User: The target is a MoaD/ThiS family protein from Planctomycetota.

Target sequence: MLRGKDRADEIEHRRLTTSTTITIHVPRELRVECNGARELSLSASSVRAALDELKRQLPTLYRNICDETGAVRRHLNLFVNSAHVRERQGLETVLVPGDTLFILPAVSGG

Starting binder: EEEEEIDIDELLEEILEAYKNGDEEAFYAAVEKAAAKRSKKAKMLAMFALYLYETYGGNNEKFYEEFYDLVDLYIRR

Predicted complex (target, then binder):
Amino acid sequence: MLRGKDRADEIEHRRLTTSTTITIHVPRELRVECNGARELSLSASSVRAALDELKRQLPTLYRNICDETGAVRRHLNLFVNSAHVRERQGLETVLVPGDTLFILPAVSGG
Amino acid sequence: EEEEEIDIDELLEEILEAYKNGDEEAFYAAVEKAAAKRSKKAKMLAMFALYLYETYGGNNEKFYEEFYDLVDLYIRR
Repeated sequence: MLRGKDRADEIEHRRLTTSTTITIHVPRELRVECNGARELSLSASSVRAALDELKRQLPTLYRNICDETGAVRRHLNLFVNSAHVRERQGLETVLVPGDTLFILPAVSGG
Repeated sequence: EEEEEIDIDELLEEILEAYKNGDEEAFYAAVEKAAAKRSKKAKMLAMFALYLYETYGGNNEKFYEEFYDLVDLYIRR
């Protein structure tokens, strides 16, 4: 009787080491912090990982998005494709290749 | 089984005309129409319109500025 698969574990490992390229949409008020770019490309497999990569690559932009505790500032909303992250797993929301993370203005900022 | 005809440009025009006219009822109706479509683009269009309207309200140039950027990048590509 053959068992389930070692290959399934190996496939998941390869997935974890594969670059997950996503797009970040930057709202107009923050574009000065990334040379006027309207969107950025980076590798991340979760919203938290995307924010950590921004902290590494573009620390000034990061500080405008997150506070010192790592929480998203209250004047911003985050969406993965068409869903607000609070409707999913918050900052732990999983990202797959081709996803867009939208950073959009919120009421308190407006 | 039934295929529903999707015209993204028509949905976009309905949303913009309602916003321009200050017609909140028509605006939300147009957003709901877009959100009900199976098209991912239509659902994104609905999301853009809804959250920007809730953020900026009617008669606000920042609504147009942010909305057009999103449409240009993700709807009309």

Every structure and every verdict on binding here is predicted rather than measured.

The first round combines F48D, D69P and Y74M in the binder. F48 rests on target F102, D69 forms salt bridges with target R28, R31 and R38, and Y74 hydrogen-bonds to target H25 while touching T100 and F102. What happens?

Advisor: The modelled interaction gets weaker, and no reliable pose emerges. A charge beside an aromatic ring, a proline inside a helix and a lost hydrogen bond could each hurt, but their effects cannot be separated here. The starting design remains the reference, the best so far.

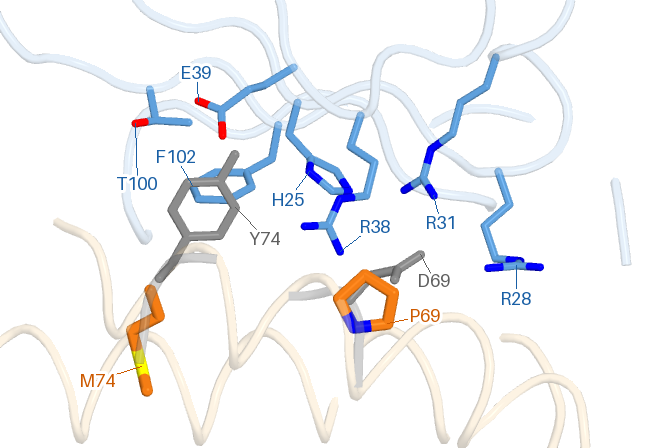
Y74M and D69P, laid onto the earlier pose near target H25, R28, R31, R38 and F102, with old side chains gray, new ones orange and target residues blue. Only one of the repeated predictions is pictured each time, with dashes for its possible hydrogen bonds; the text goes by what most predictions agree on, which may be fewer bonds.

User: Binder E66, on helix 4, lies against target R28 and hydrogen-bonds to its backbone. What does E66A do?

Advisor: The calculation disfavors it and cannot place the binder with confidence. Alanine has neither the reach nor the carboxylate of glutamate, so the hold on R28 is probably lost.

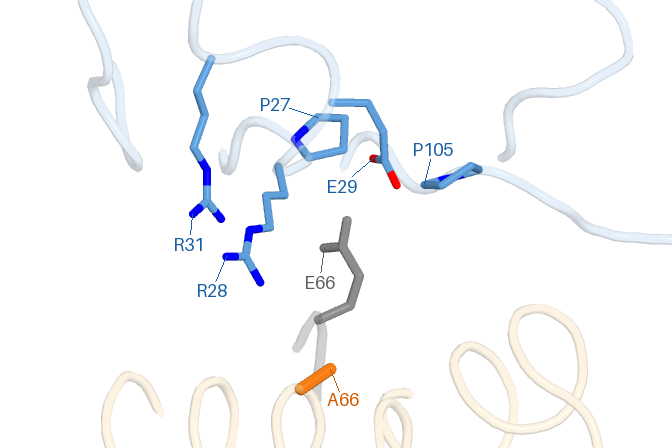
E66A beside target P27, R28, E29, R31 and P105.

User: And E66R, at that same contact with target R28?

Advisor: The modelled interaction weakens, with the pose left uncertain. Arginine is long, but it brings a positive charge near target R28 and R31, which likely repel it.

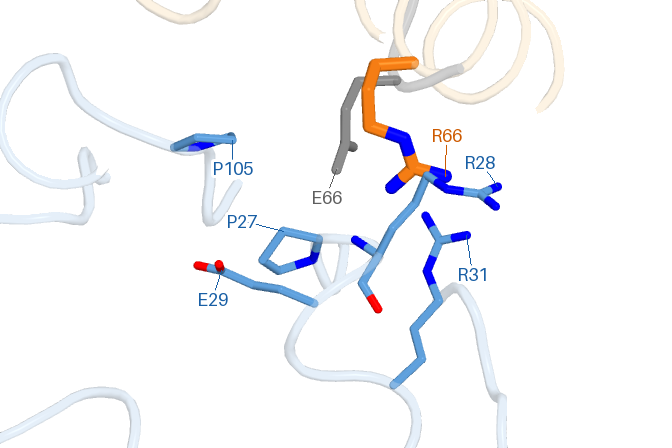
E66R, laid onto the earlier pose near target R28, E29 and R31.

User: What if E66Y replaces the glutamate facing target R28?

Advisor: This swap is disfavored too, and no dependable contacts can be read. Small, positive and aromatic replacements all fall behind, suggesting that the acidic group is what matters.

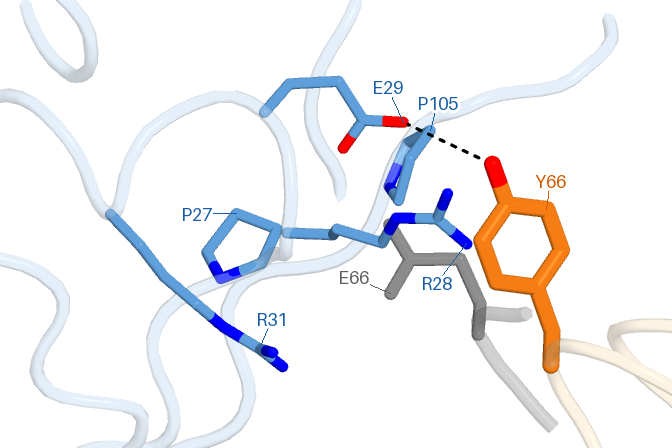
E66Y with target R28, E29 and R31.

User: D69Y changes the binder aspartate that pairs with target R28, R31 and R38. How does it fare?

Advisor: The predicted interaction is weaker, without a settled pose. A bulky, neutral ring presumably cannot stand in for a negative charge among clustered arginines.

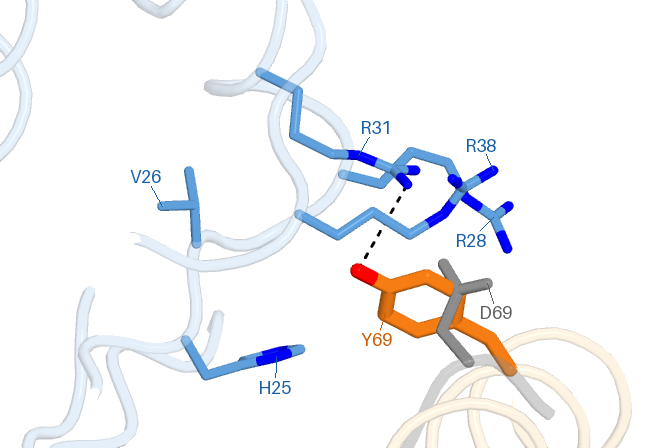
D69Y near target H25, R28, R31 and R38.

User: Binder L73, further along helix 4, leans on target R38. What about L73I?

Advisor: The modelled interaction is about the same, so the reference keeps leucine. I73 still touches R38. Among other small rearrangements, binder Y51 moves from target F79 to L104 and P105, and binder E66 gains a salt bridge with target R28. The two isomers seem to serve similarly here.

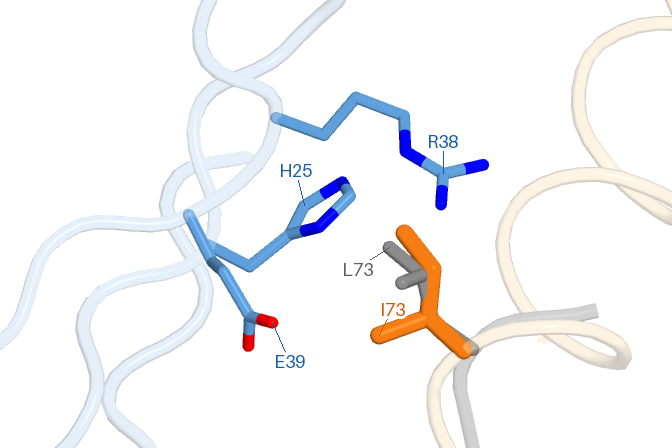
L73I beside target H25, R38 and E39.

User: Binder L70 nestles against target H25, F102 and L104. What comes of L70Q?

Advisor: It is disfavored by the calculation, and the binder's placement becomes unclear. The patch is largely nonpolar, so a glutamine amide would probably give up water without finding enough hydrogen bonds in return.

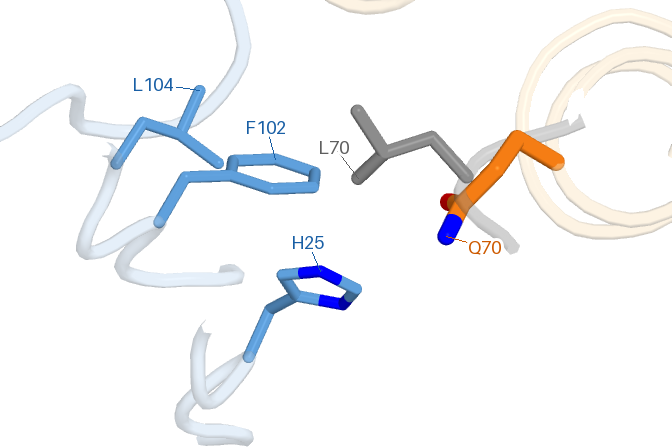
L70Q facing target H25, F102 and L104.

User: On binder helix 3, F48 contacts target F102. How does F48L compare?

Advisor: The modelled interaction gets stronger, and this becomes the reference. L48 still meets F102, but the pose shifts. Binder M44 takes over from M47 in touching target N81, binder Y51 trades target F79 for L104 and P105, and binder T55 loses its hydrogen bond to the P105 backbone. A smaller nonpolar side chain may let the helix settle more comfortably.

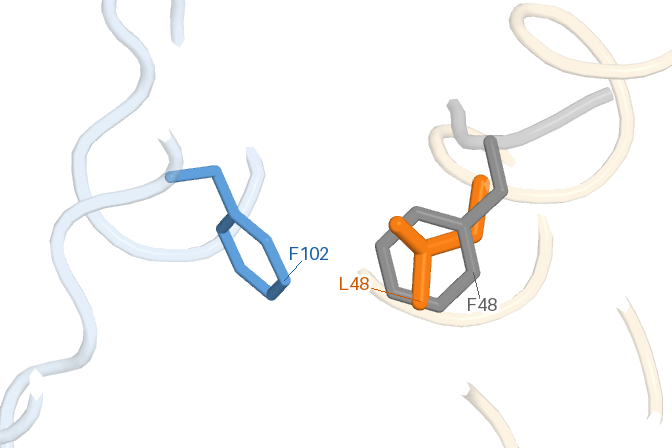
F48L against target F102.

User: Binder M44 now touches target N81 and F102. What does M44I bring?

Advisor: The calculation favors it, so I44 is carried forward. Its partners are unchanged, and the contacts do not explain the gain. Possibly the less flexible isoleucine fills the same space with less freedom to lose.

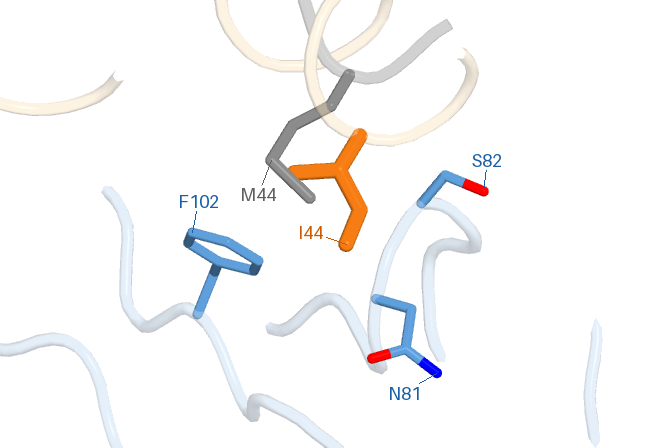
M44I near target N81, S82 and F102.

User: The next round pairs L48Q with E66K. Binder L48 sits on target F102, and binder E66 now forms a salt bridge with target R28. What is the result?

Advisor: A far weaker modelled interaction, with no trustworthy pose. One swap makes a nonpolar contact polar, and the other reverses a charge next to arginine. Either or both could be responsible.

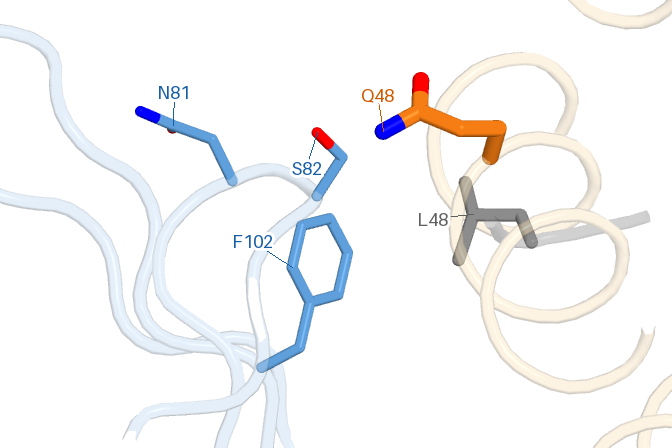
L48Q beside target N81, S82 and F102.

User: And L48F alone, returning phenylalanine to the contact with target F102?

Advisor: The calculation strongly disfavors it. F48 still reaches F102 and binder D69 gains a salt bridge with target R31, but binder K40 loses its contact with target N81 and its salt bridge with D99. The larger ring may hold that part of helix 3 away. Leucine comes out ahead with either methionine or isoleucine at position 44.

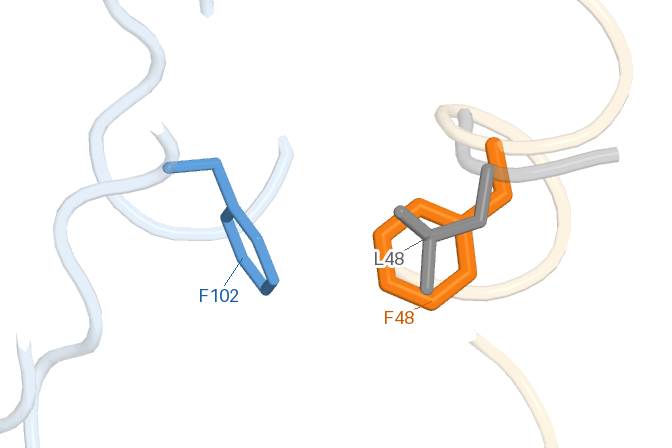
L48F against target F102.

User: E66L puts leucine in place of the binder glutamate paired with target R28. How does that go?

Advisor: The modelled interaction becomes much weaker, and the docking is uncertain. Leucine suits a helix and is similar in size, which again points to the missing carboxylate as the likely cause.

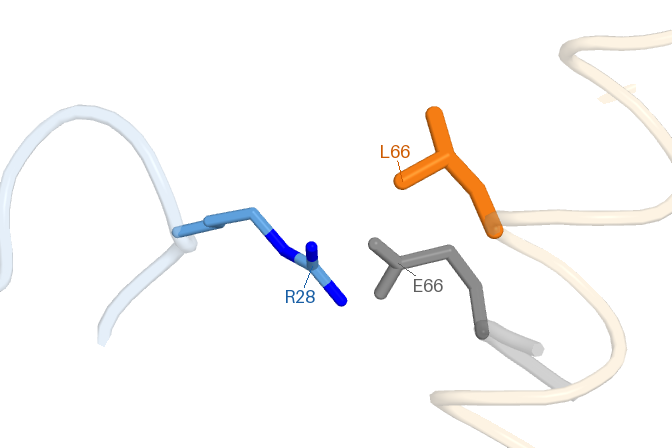
E66L next to target R28.

User: What about L73M, where the binder leucine rests on target R38?

Advisor: This swap is favored by the calculation and joins the reference. M73 keeps R38 and also touches target E39. Its longer, unbranched chain probably reaches surface that leucine and isoleucine miss.

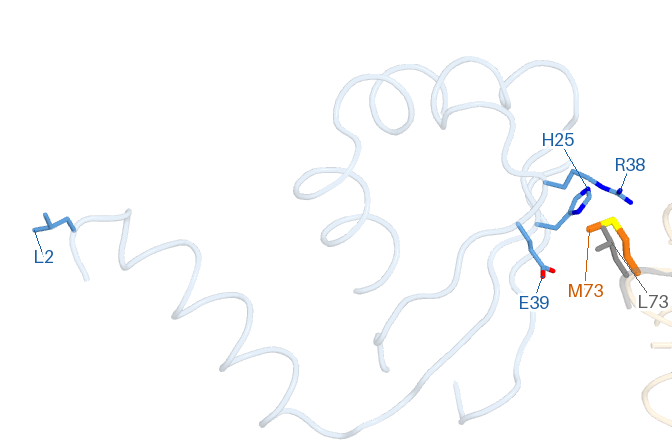
L73M with target L2, H25, R38 and E39.

User: Binder Y74 hydrogen-bonds to target H25 and E39 and lies against H25, T100 and F102. What does Y74M do by itself?

Advisor: It greatly weakens the predicted interaction. The binder adopts a different pose, with M74 on target F79, F102 and L104. Tyrosine's ring and hydroxyl likely fix the position of helix 4 in a way that flexible methionine cannot.

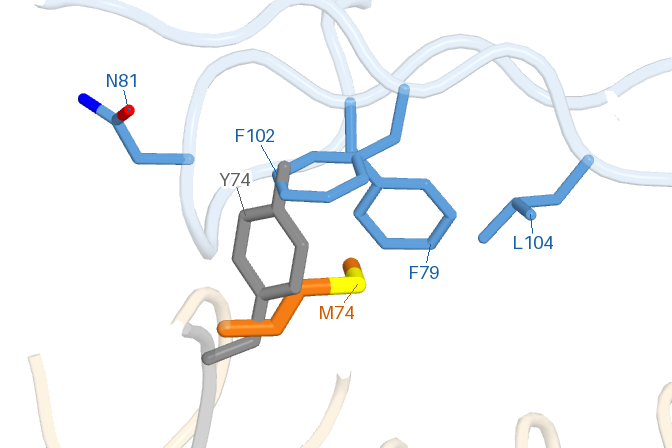
Y74M, with the old binder laid onto the new pose, near target F79, N81, F102 and L104.

User: In the current reference, binder D69 pairs only with target R38. What follows from D69A?

Advisor: The swap is heavily disfavored, and the calculation finds no convincing arrangement. Even with a single partner, the negative charge here appears to be an important anchor.

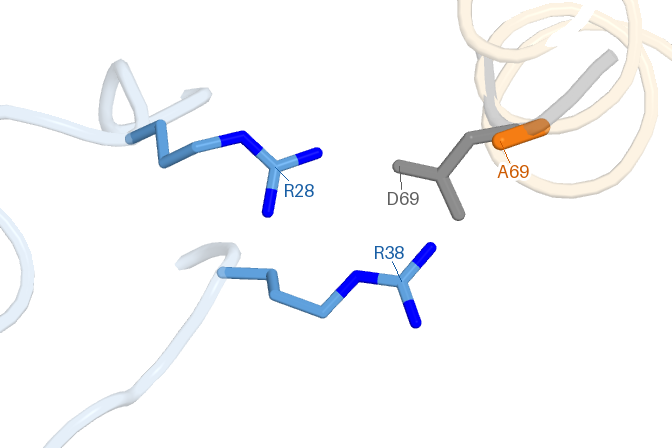
D69A, laid onto the earlier pose near target R28 and R38.

User: Now Y51T and D69E come together. Binder Y51 touches target L104 and P105 and hydrogen-bonds to the P105 backbone, while D69 has its salt bridge with target R38. How do they fare?

Advisor: The modelled interaction strengthens, and both enter the reference. T51 lies on target F79 and L104, and E69 bridges to target R28, R31 and R38. Binder T55 regains its hydrogen bond to P105, and binder I44 and L70 reach target S82 and H25, respectively. In exchange, binder K40 lets go of target G98 and D99, and binder E66 loses its salt bridge with R28. Glutamate's extra reach and threonine's smaller bulk may both help, but neither is tested alone.

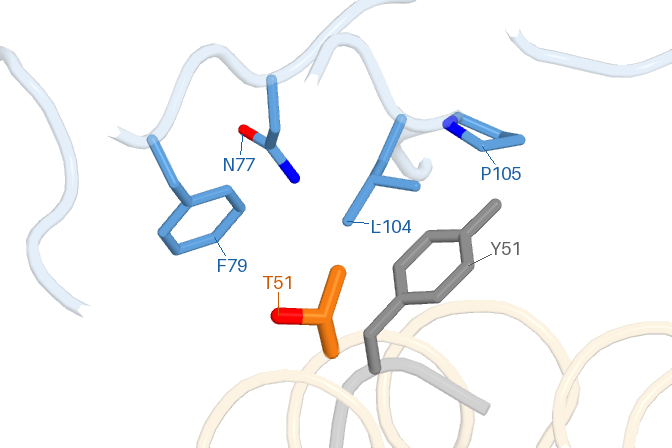
Y51T among target N77, F79, L104 and P105.

User: This round makes L50K, E65L and Y68D. Binder L50 and Y68 have no lasting contact with the target, and E65 only grazes target R28. What changes?

Advisor: The calculation favors the set, making it the reference. L65 settles against R28, and binder E66 recovers its salt bridge there, while K50 and D68 make no persistent contact. Leucine may support the arginine's hydrocarbon stem, though indirect effects of the other swaps cannot be excluded.

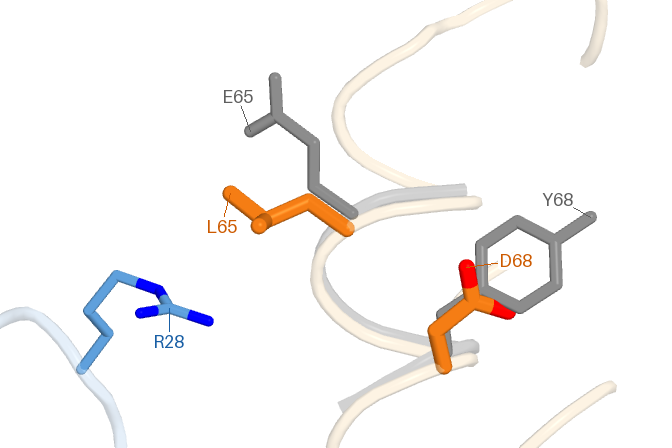
E65L and Y68D with target R28.

User: Binder E69 forms salt bridges with target R28, R31 and R38. What does E69Q do?

Advisor: The modelled interaction is far weaker, and the pose is no longer well defined. Glutamine keeps nearly the same shape without the charge, so this is the clearest sign that the site depends on electrostatic attraction.

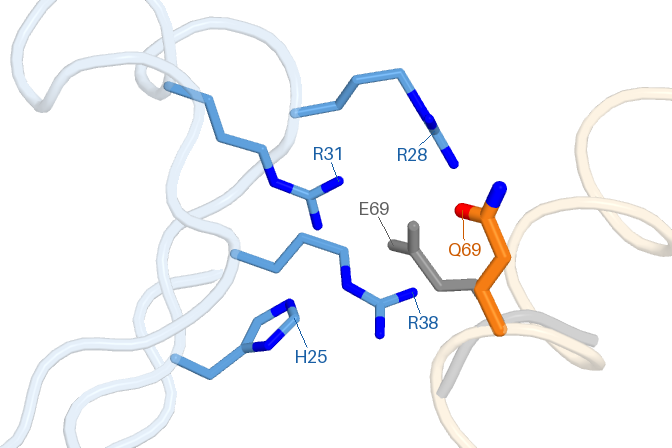
E69Q, laid onto the earlier pose near target H25, R28, R31 and R38.

User: What of E1P with K43R? Binder E1, in a loop, has no stable target contact, and K43 just brushes target S82.

Advisor: The predicted interaction is essentially unchanged, and neither swap is kept. P1 finds no steady partner and R43 still only skims S82, so both probably lie too far outside the main interface to matter much.

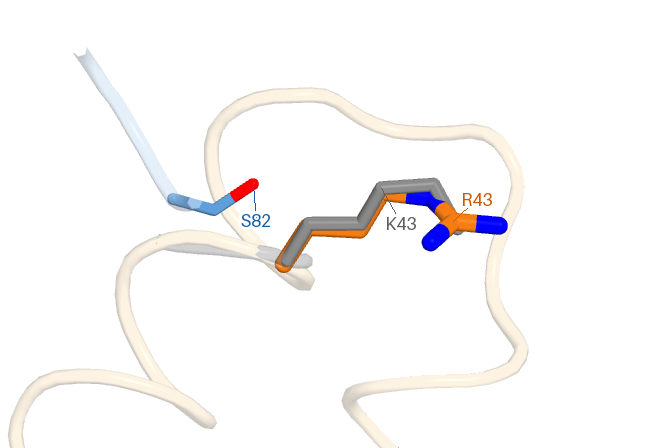
K43R near target S82.

User: Which design is best overall?

Advisor: The one carrying M44I, F48L, L50K, Y51T, E65L, Y68D, D69E and L73M. Its modelled interaction is far stronger than that of the starting binder, and its interface is confidently predicted.

Final binder: EEEEEIDIDELLEEILEAYKNGDEEAFYAAVEKAAAKRSKKAKILAMLAKTLYETYGGNNEKFYLEFDELVDMYIRR

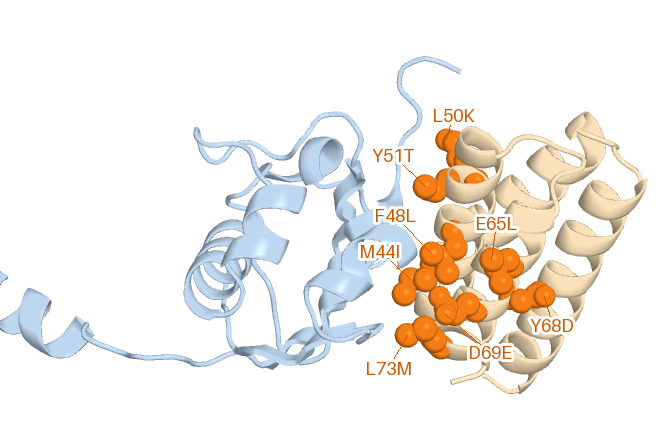
The final complex, with the target pale blue, the binder pale orange and side chains that differ from the start as orange spheres.

User: So what does this target want from a binder?

Advisor: The predictions favor two helices that combine acidic anchors with nonpolar packing. On binder helix 4, positions 66 and 69 call for carboxylates, with E66 facing target R28 and E69 spanning R28, R31 and R38. Nearby, the calculation prefers a nonpolar L70 against target H25 and L104, a long, flexible M73 along R38 and E39, and Y74 hydrogen-bonding to H25 and E39 while its ring meets F102.

On binder helix 3, medium-sized aliphatic side chains are favored around target F102, namely I44 and L48. Binder M47 and T51 cover target F79, and binder T55 hydrogen-bonds to the target's P105 backbone. T51, like L65 on helix 4, is supported only as part of a combination, while M47 and T55 are never varied.

The predictions argue against neutralizing or reversing the charge at binder position 66 or 69, putting a polar side chain at 70, returning a bulky ring to 48, or trading the tyrosine at 74 for methionine.